# Interface mutations in a minibinder against a DUF2188 domain-containing protein

The target was a DUF2188 domain-containing protein from Erythrobacteraceae, possibly one domain of a longer chain. Its site comprised several strands, neighbouring loops and a short helical segment.

Target sequence: MQKNYRQSGVGMLDAAPGTYMVHAYFDDNQVDLVKCTVIGWQVMQDRHLTPLVLDPRAVDEDGWVIIHPDGRVEAEDGRNWPTQEAWLQDERQLRRSAA

Starting binder, 84 residues: SDYEFILLFFGPIDVEGDKYFVATFSRYDEDKDYEKLLALYVYNINTGEITSRELKDVDELPGAEEALEDAFERFLETIEEELQ

In silico complex, binder last:
């Protein structure tokens, strides 16, 4: 096992203030958004960026998106939406199609 | 393919008036050049609160459960060393 236990401060990129990891929970025609502050980005060994969050208990195993300070939404798989509304509209449509 | 477990420790980080240590536990598949985050650990230095989250599919990986227990113990040990 390769381990680094005392790496201070330098291996993380700052996150812009107002960057959130967000899950949407749909109940009937309502949606509840759970937002967790992204405090930084870890550059992984394979060079992708992984969001670091302040409260990891708020992190779902699947389905989170990043909402950037300018309102742009980005999924882990690379899908993008220009706004939160556009993202939620797609999520509602997907759920109606699965029903 | 062969894989390695990686534990990284970050901090202290100032967030909203408190200071934190953060650690990440991941699995790196060197042959495929692919790293997957398995757990995230957070320690609030000001309050002493410890938060942890195991991410999905961890129990599907051989040896991951034992490595996670070891990683969390090492996170706690590192916190104690940093706070002395």
């Amino acid at each position: 096992m390769q381990k680094n236990y005392r790496q201070s401060g330098v291996g993380m990129l700052d996150a812009a203030p107002g960057t959130y990891m967000v899950h949407a929970y749909f109940d009937d025609n309502q949606v509840d958004l759970v937002k967790c502050t992204v405090i930084g980005w870890q550059v992984m060994q394979d060079r992708h960026l992984t969001p670091l969050v302040l409260d990891p208990r708020a992190v779902d195993e699947d389905g989170w998106v990043i909402i950037h300070p300018d309102g742009r939404v980005e999924a882990e798989d690379g899908r993008n939406w220009p706004t939160q509304e556009a993202w939620l509209q797609d999520e509602r449509q997907l759920r109606r199609s699965a029903a | 393919s062969d894989y390695e477990f990686i534990l990284l420790f970050f901090g202290p980080i100032d967030v909203e008036g408190d200071k934190y240590f953060v650690a990440t536990f991941s699995r790196y598949d060197e042959d495929k050049d692919y790293e997957k985050l398995l757990a995230l650990y957070v320690y609030n230095i000001n309050t002493g609160e410890i938060t942890s989250r195991e991410l999905k599919d961890v129990d599907e990986l051989p040896g991951a459960e034992e490595a996670l227990e070891d990683a969390f113990e090492r996170f706690l040990e590192t916190i104690e060393e940093e706070l002395q």

The binder's strands initially lay against nonpolar target residues, including Met12, Ile39, Leu52, Leu54 and Pro56, and made hydrogen bonds to target Gln42 and Gln45. All structures and effects on binding were computed, not measured. Each variant was built on the baseline, meaning the best design up to that point, and mutations always refer to the binder.

## The fourth strand, its neighbours and the helix

Variant 1 carried Y34H, at a fourth-strand tyrosine that only grazed target Asp46. With this mutation, the binder was predicted to bind much like the baseline, which was retained. The histidine kept the same marginal contact, suggesting that little depended on the tyrosine.

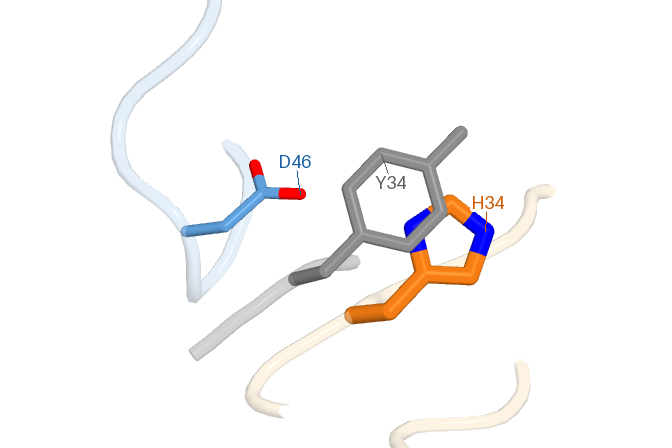
Y34H beside target Asp46, with the old side chain in gray, the new one in orange and the target in blue. Here and below, any dashes link polar atoms that lie close in one sampled model; the text goes by what most predictions agree on, which may be fewer bonds.

Variant 2 introduced R74L/T78L in the helix, where binder Arg74 brushed target Tyr5 and binder Thr78 had no stable partner. Relative to the baseline, the pair gave a roughly equivalent predicted binder and was not kept. Binder Leu74 made no lasting contact, while Leu78 met target Gln7. Added packing elsewhere on target Tyr5 and Ser8 brought no evident net benefit.

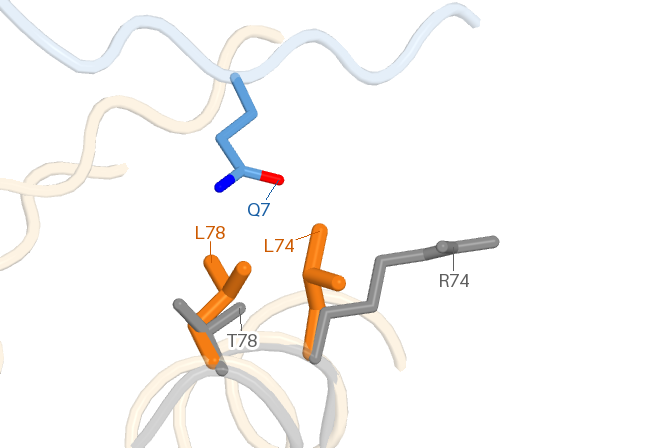
R74L/T78L near target Gln7, with the old binder laid onto the new pose.

Variant 3, Y34R, again replaced the tyrosine at the fringe of target Asp46. For this variant, the predicted strength of binding shrank, and it was discarded. No reliable bound arrangement emerged, and the tyrosine's faint contact did not explain the loss.

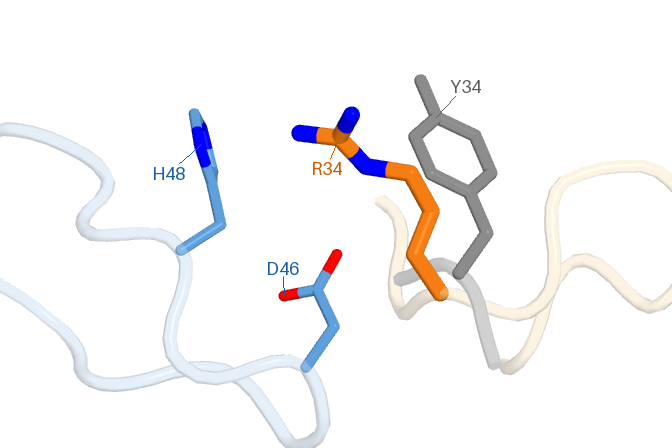
Y34R with target Asp46 and His48.

Variant 4 combined E35D/V42W/A67I. In the fourth strand, binder Glu35 lay against target Met44 and Gln45 and hydrogen-bonded to the latter's backbone, while binder Val42 rested on target Pro56. The helical alanine had no steady contact. With all three in place, predicted binding fell sharply, and the set was rejected. The complex could not be modelled with confidence. A shorter acid may have missed the hydrogen bond, or tryptophan may have crowded the proline, but neither was tested alone.

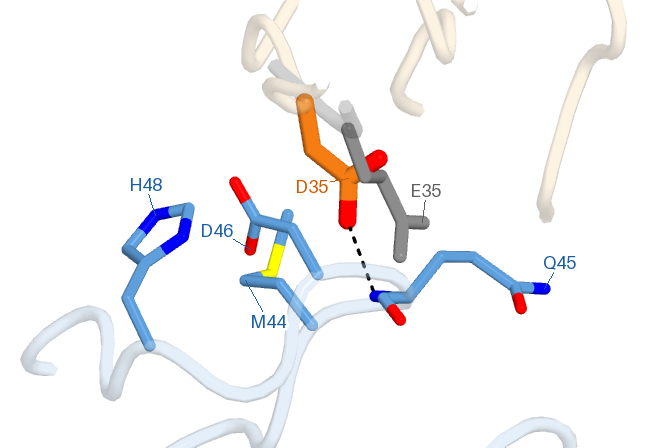
E35D with target Met44, Gln45, Asp46 and His48.

Variant 5, L37Y/K56E, changed a fourth-strand leucine that skimmed target Met44 and Thr50, and a loop lysine with no regular partner. Given these mutations, the variant was expected to fall far short of the baseline and was dropped. Its placement was uncertain. Possible causes included tyrosine's bulk and a new negative charge near target Glu61 and Asp62.

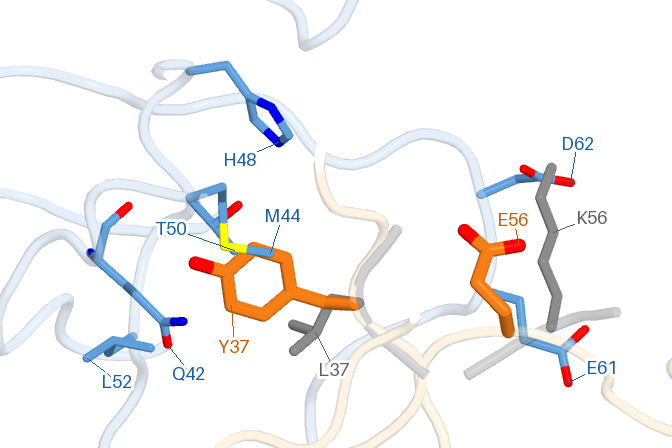
L37Y/K56E laid onto the earlier design's pose, with target residues including Met44, Thr50, Glu61 and Asp62.

Variant 6 changed the same lightly engaged leucine alone, through L37E. Bearing this substitution, the binder was predicted to bind with essentially unchanged strength, so the baseline stood. The glutamate settled against target Thr50, suggesting that this position did not require a nonpolar side chain.

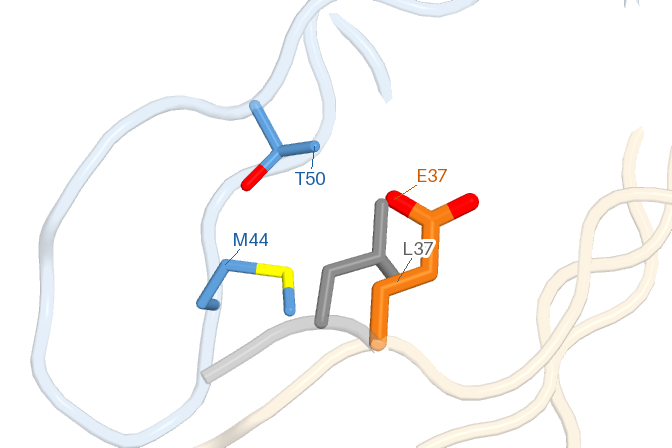
L37E with target Met44 and Thr50.

## The central sheet and the first strand

Variant 7, Y28K, replaced a third-strand tyrosine that rested on target Gln45. In this case, the binder was predicted to hold the target far more loosely, and the tyrosine was retained. No dependable pose was obtained. A flat ring plausibly offered the glutamine a packing surface that flexible, charged lysine could not.

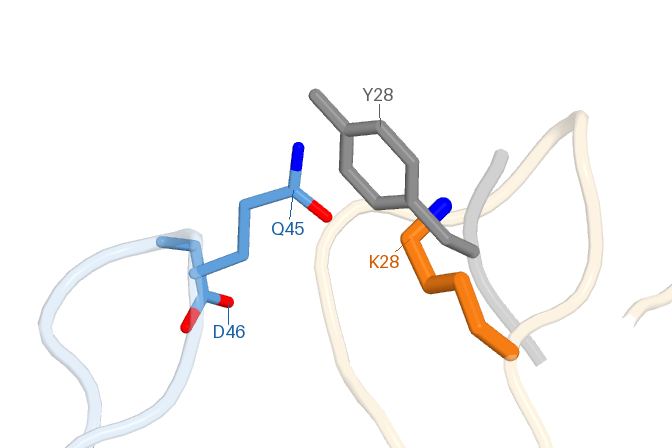
Y28K with target Gln45 and Asp46.

Variant 8 carried L7R/Y20A/L40Q, in the first, third and fourth strands. The original residues respectively grazed target Tyr5, covered target Leu54 and lay against target Pro56. Relative to the baseline, the set made a poorer predicted binder and was abandoned. The binding geometry was unresolved. Loss of nonpolar packing was a reasonable explanation, although no single mutation could be blamed.

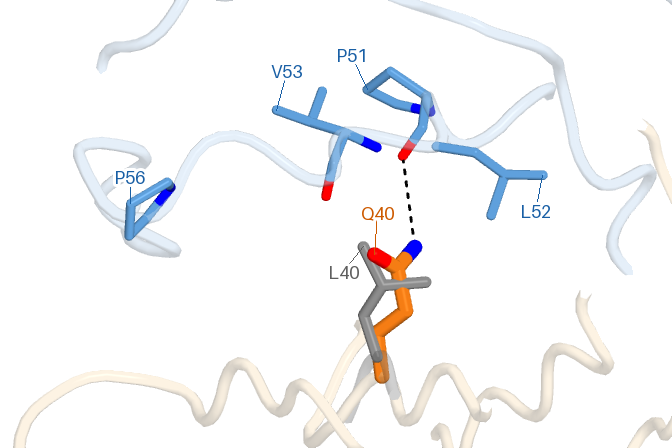
L40Q with target Pro51, Leu52, Val53 and Pro56.

Variant 9, L7F/K56N, altered the first-strand leucine bordering target Tyr5 and the unengaged loop lysine. For this variant, the computed strength of binding grew, and it became the baseline. Binder Phe7 packed against target Tyr5, and binder Asn56 just reached target Glu61. Binder Glu4 also gained contact with target Arg6, and binder Leu40 with target Leu52 and Val53. Closer seating of the sheet may have helped, but the two mutations were not separated.

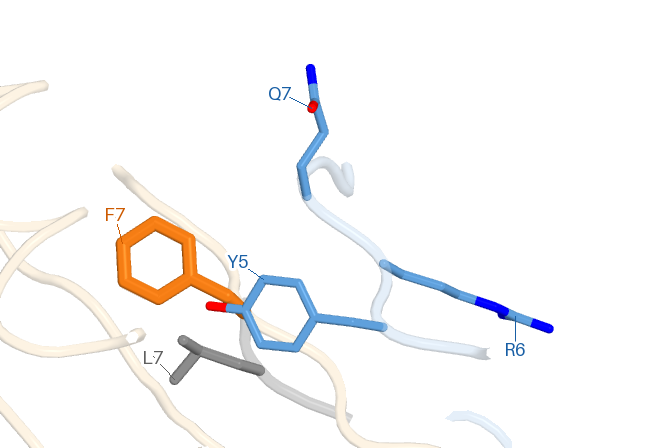
L7F with target Tyr5, Arg6 and Gln7.

Variant 10, Y34E, placed an acid where the fourth-strand tyrosine still brushed target Asp46. With it in place, predicted binding stayed about level, and it was not adopted. The glutamate remained peripheral. A salt bridge appeared between binder Asp70 and target Lys3, while contacts with target Arg6 and Val53 lapsed. The position apparently engaged the aspartate too little for like charges to matter much.

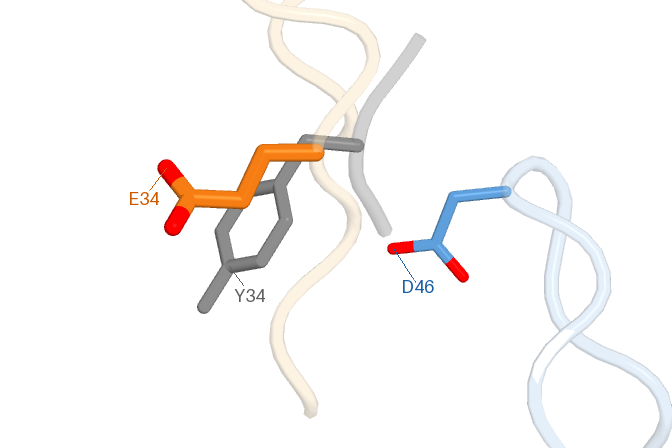
Y34E with target Asp46.

Variant 11 introduced Y3N/R74S. Binder Tyr3, in the first strand, had no stable contact, whereas binder Arg74 now lay against target Tyr5 and Gln7 and hydrogen-bonded to the latter. Given this pair, the variant was expected to roughly equal the baseline, which remained in use. Neither new residue engaged the target, although binder Phe5 picked up target Lys3. The arginine's contacts therefore seemed dispensable or readily offset.

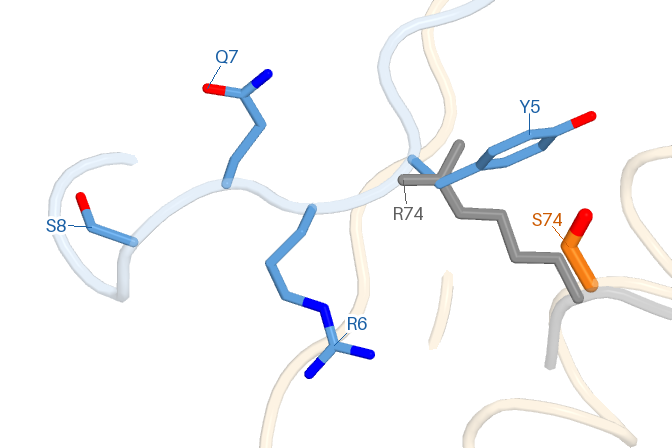
R74S with target Tyr5, Arg6, Gln7 and Ser8.

Variant 12, V22Y/T24S, altered the third strand. Binder Val22 touched target Ile39, and binder Thr24 both hydrogen-bonded to target Gln42 and packed against it and target Leu52. Bearing these substitutions, the binder was predicted to bind much less strongly, and both were discarded. The serine kept the hydrogen bond but lost the packing. The tyrosine retained target Ile39 and bonded to the backbone of target Val53, yet contacts elsewhere with target Tyr5, Thr37 and Leu52 disappeared. The larger ring, the missing methyl group or both may have disturbed a close fit.

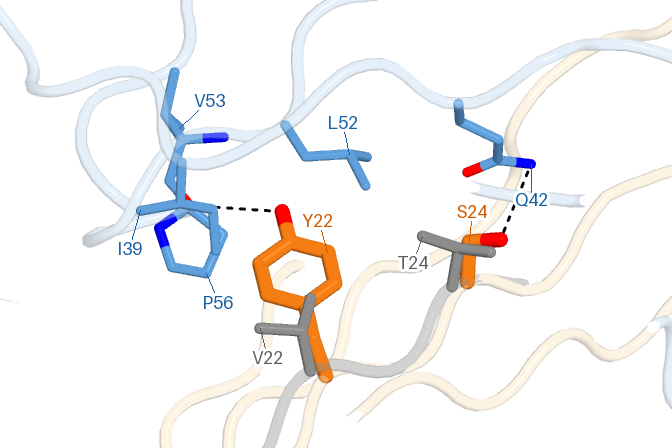
V22Y/T24S with target Ile39, Gln42, Leu52, Val53 and Pro56.

## The edge facing the target's N-terminal segment

Variant 13, F5D, replaced a first-strand phenylalanine that lay on target Tyr5 and shared a backbone hydrogen bond with target Arg6. With this mutation, the binder was predicted to bind more tightly, and it became the baseline. The aspartate only skimmed target Gln2 and Asn4. Elsewhere, a close approach of like charges between binder Asp57 and target Glu61 disappeared, but so did a salt bridge to target Asp60 and packing on target Asp46. The contacts gave no clear explanation for the gain.

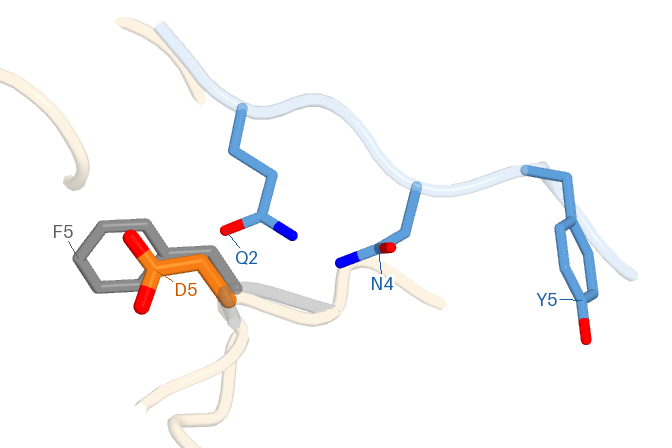
F5D with target Gln2, Asn4 and Tyr5.

Variant 14 combined L8N/G11T/Y34E. The first-strand leucine contacted target Gln7 and Gln42, the loop glycine had no steady partner, and the tyrosine grazed target Asp46 and His48. With these in place, modelled binding fell steeply, and the set was rejected. Binder Asn8 hydrogen-bonded to target Ser8, the threonine stayed unengaged and the glutamate remained marginal. Contacts with target Thr37, Ile39 and Leu52 were lost, suggesting a wider shift of the sheet.

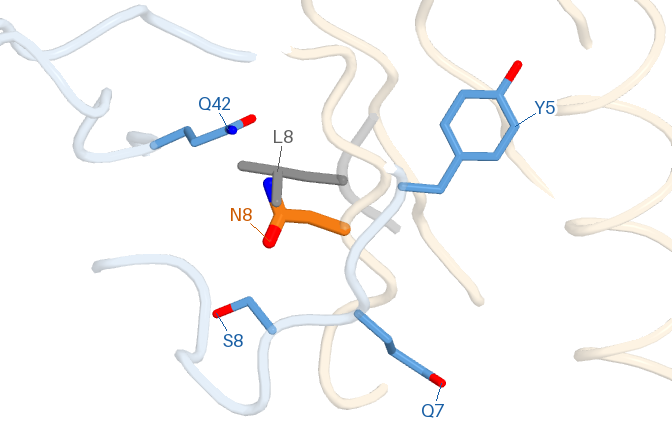
L8N, one of the three mutations, with target Tyr5, Gln7, Ser8 and Gln42.

Variant 15 carried L8N alone, again removing the leucine from target Gln7 and Gln42. For this variant, the predicted strength of binding persisted, leaving the baseline unchanged. The asparagine lay against target Ser8 and bonded to its backbone, perhaps compensating for the leucine. Because Y34E had also been neutral on an earlier baseline, the preceding loss probably arose from G11T or from the combination. Glycine can adopt loop conformations that branched threonine resists.

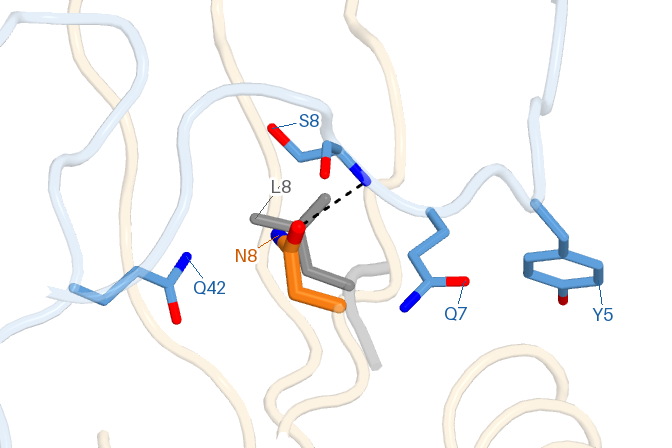
L8N alone, with target Tyr5, Gln7, Ser8 and Gln42.

Variant 16 introduced F7D/F10K/L55S. In the first strand, binder Phe7 now only brushed target Tyr5, while binder Phe10 covered target Gly11 and Met12. The loop leucine lay against target Glu61. With the three in place, predicted binding rose, and all were carried forward. Binder Asp7 packed against target Tyr5, binder Lys10 kept target Met12 while forming a salt bridge with target Asp14, and binder Ser55 hydrogen-bonded to target Glu61. Giving these target acids polar partners probably helped, although individual contributions were unresolved.

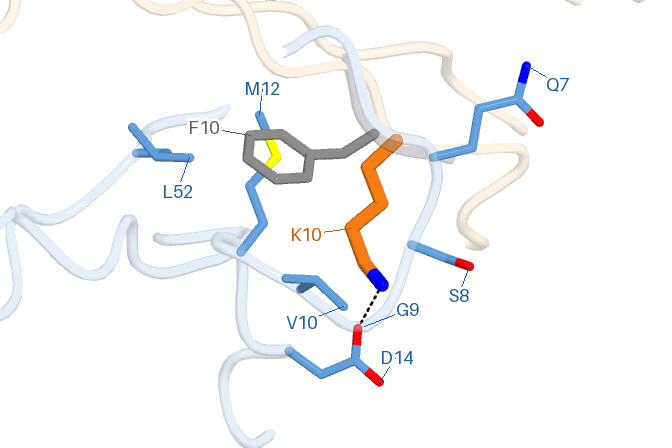
F10K with target residues including Val10, Met12, Asp14 and Leu52.

Variant 17 carried L8F/K36V. Binder Leu8 now sat among target Arg6, Gly11, Met12 and Gln42, and binder Lys36, in the fourth strand, formed a salt bridge with target Glu61. Given this pair, the variant was expected to fall far below the baseline and was not kept. The phenylalanine touched target Val10, Gly11 and Met12, the valine made no lasting contact, and packing on target Ile39, Thr50 and Val53 was lost. The missing salt bridge, displacement by the larger ring or both could have been responsible.

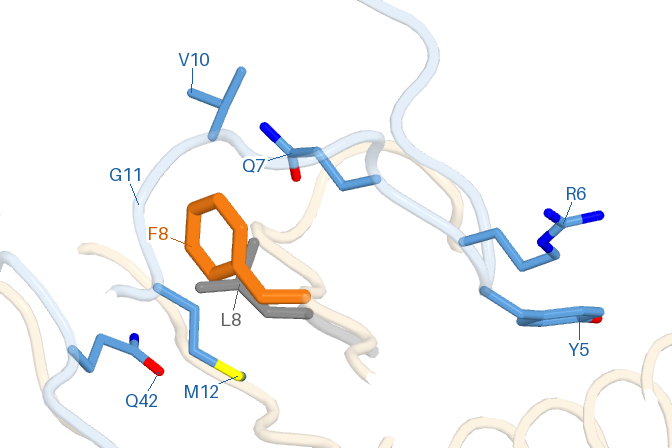
L8F with target residues including Arg6, Val10, Gly11, Met12 and Gln42.

## The interface as a whole

The best design was variant 16, which differed from the start by F5D/L7D/F10K/L55S/K56N. It was predicted to bind far better than the starting design, through a confidently modelled interface.

Final sequence: SDYEDIDLFKGPIDVEGDKYFVATFSRYDEDKDYEKLLALYVYNINTGEITSRESNDVDELPGAEEALEDAFERFLETIEEELQ

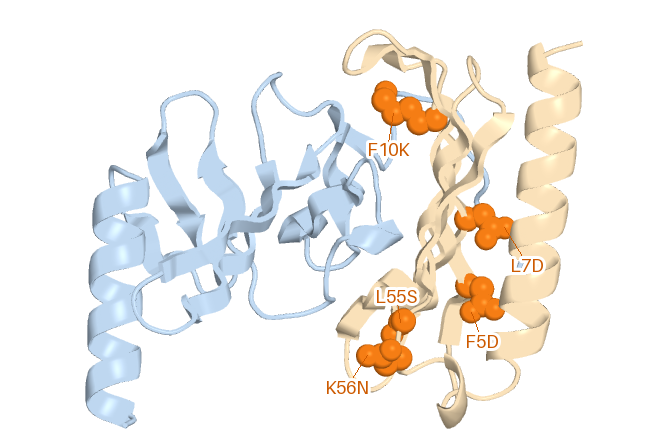
The final complex, with the target in pale blue, the binder in pale orange and side chains that differ from the start as orange spheres.

Overall, the predictions favored a closely fitted sheet with a nonpolar centre. Binder Ile13, Val15 and Val22 covered target Ile39, while binder Tyr20, Leu40 and Val42 covered the patch from target Leu52 to Pro56. Binder Thr24, Ser26 and Glu35 hydrogen-bonded to target Gln42, and binder Tyr28 and Glu35 held target Gln45.

At the rim, the predictions favored polar side chains: aspartate at binder position 5 and, as parts of combined changes, aspartate at 7, lysine at 10 facing target Asp14, and serine and asparagine at 55 and 56, which joined binder Lys36 around target Glu61. They disfavored lysine at binder position 28 and arginine at 34. Evidence from combinations alone also argued against larger aromatics at binder positions 8, 22, 37 and 42, shorter side chains at 20, 24, 35 and 36, a polar residue at 40, and threonine in place of binder Gly11.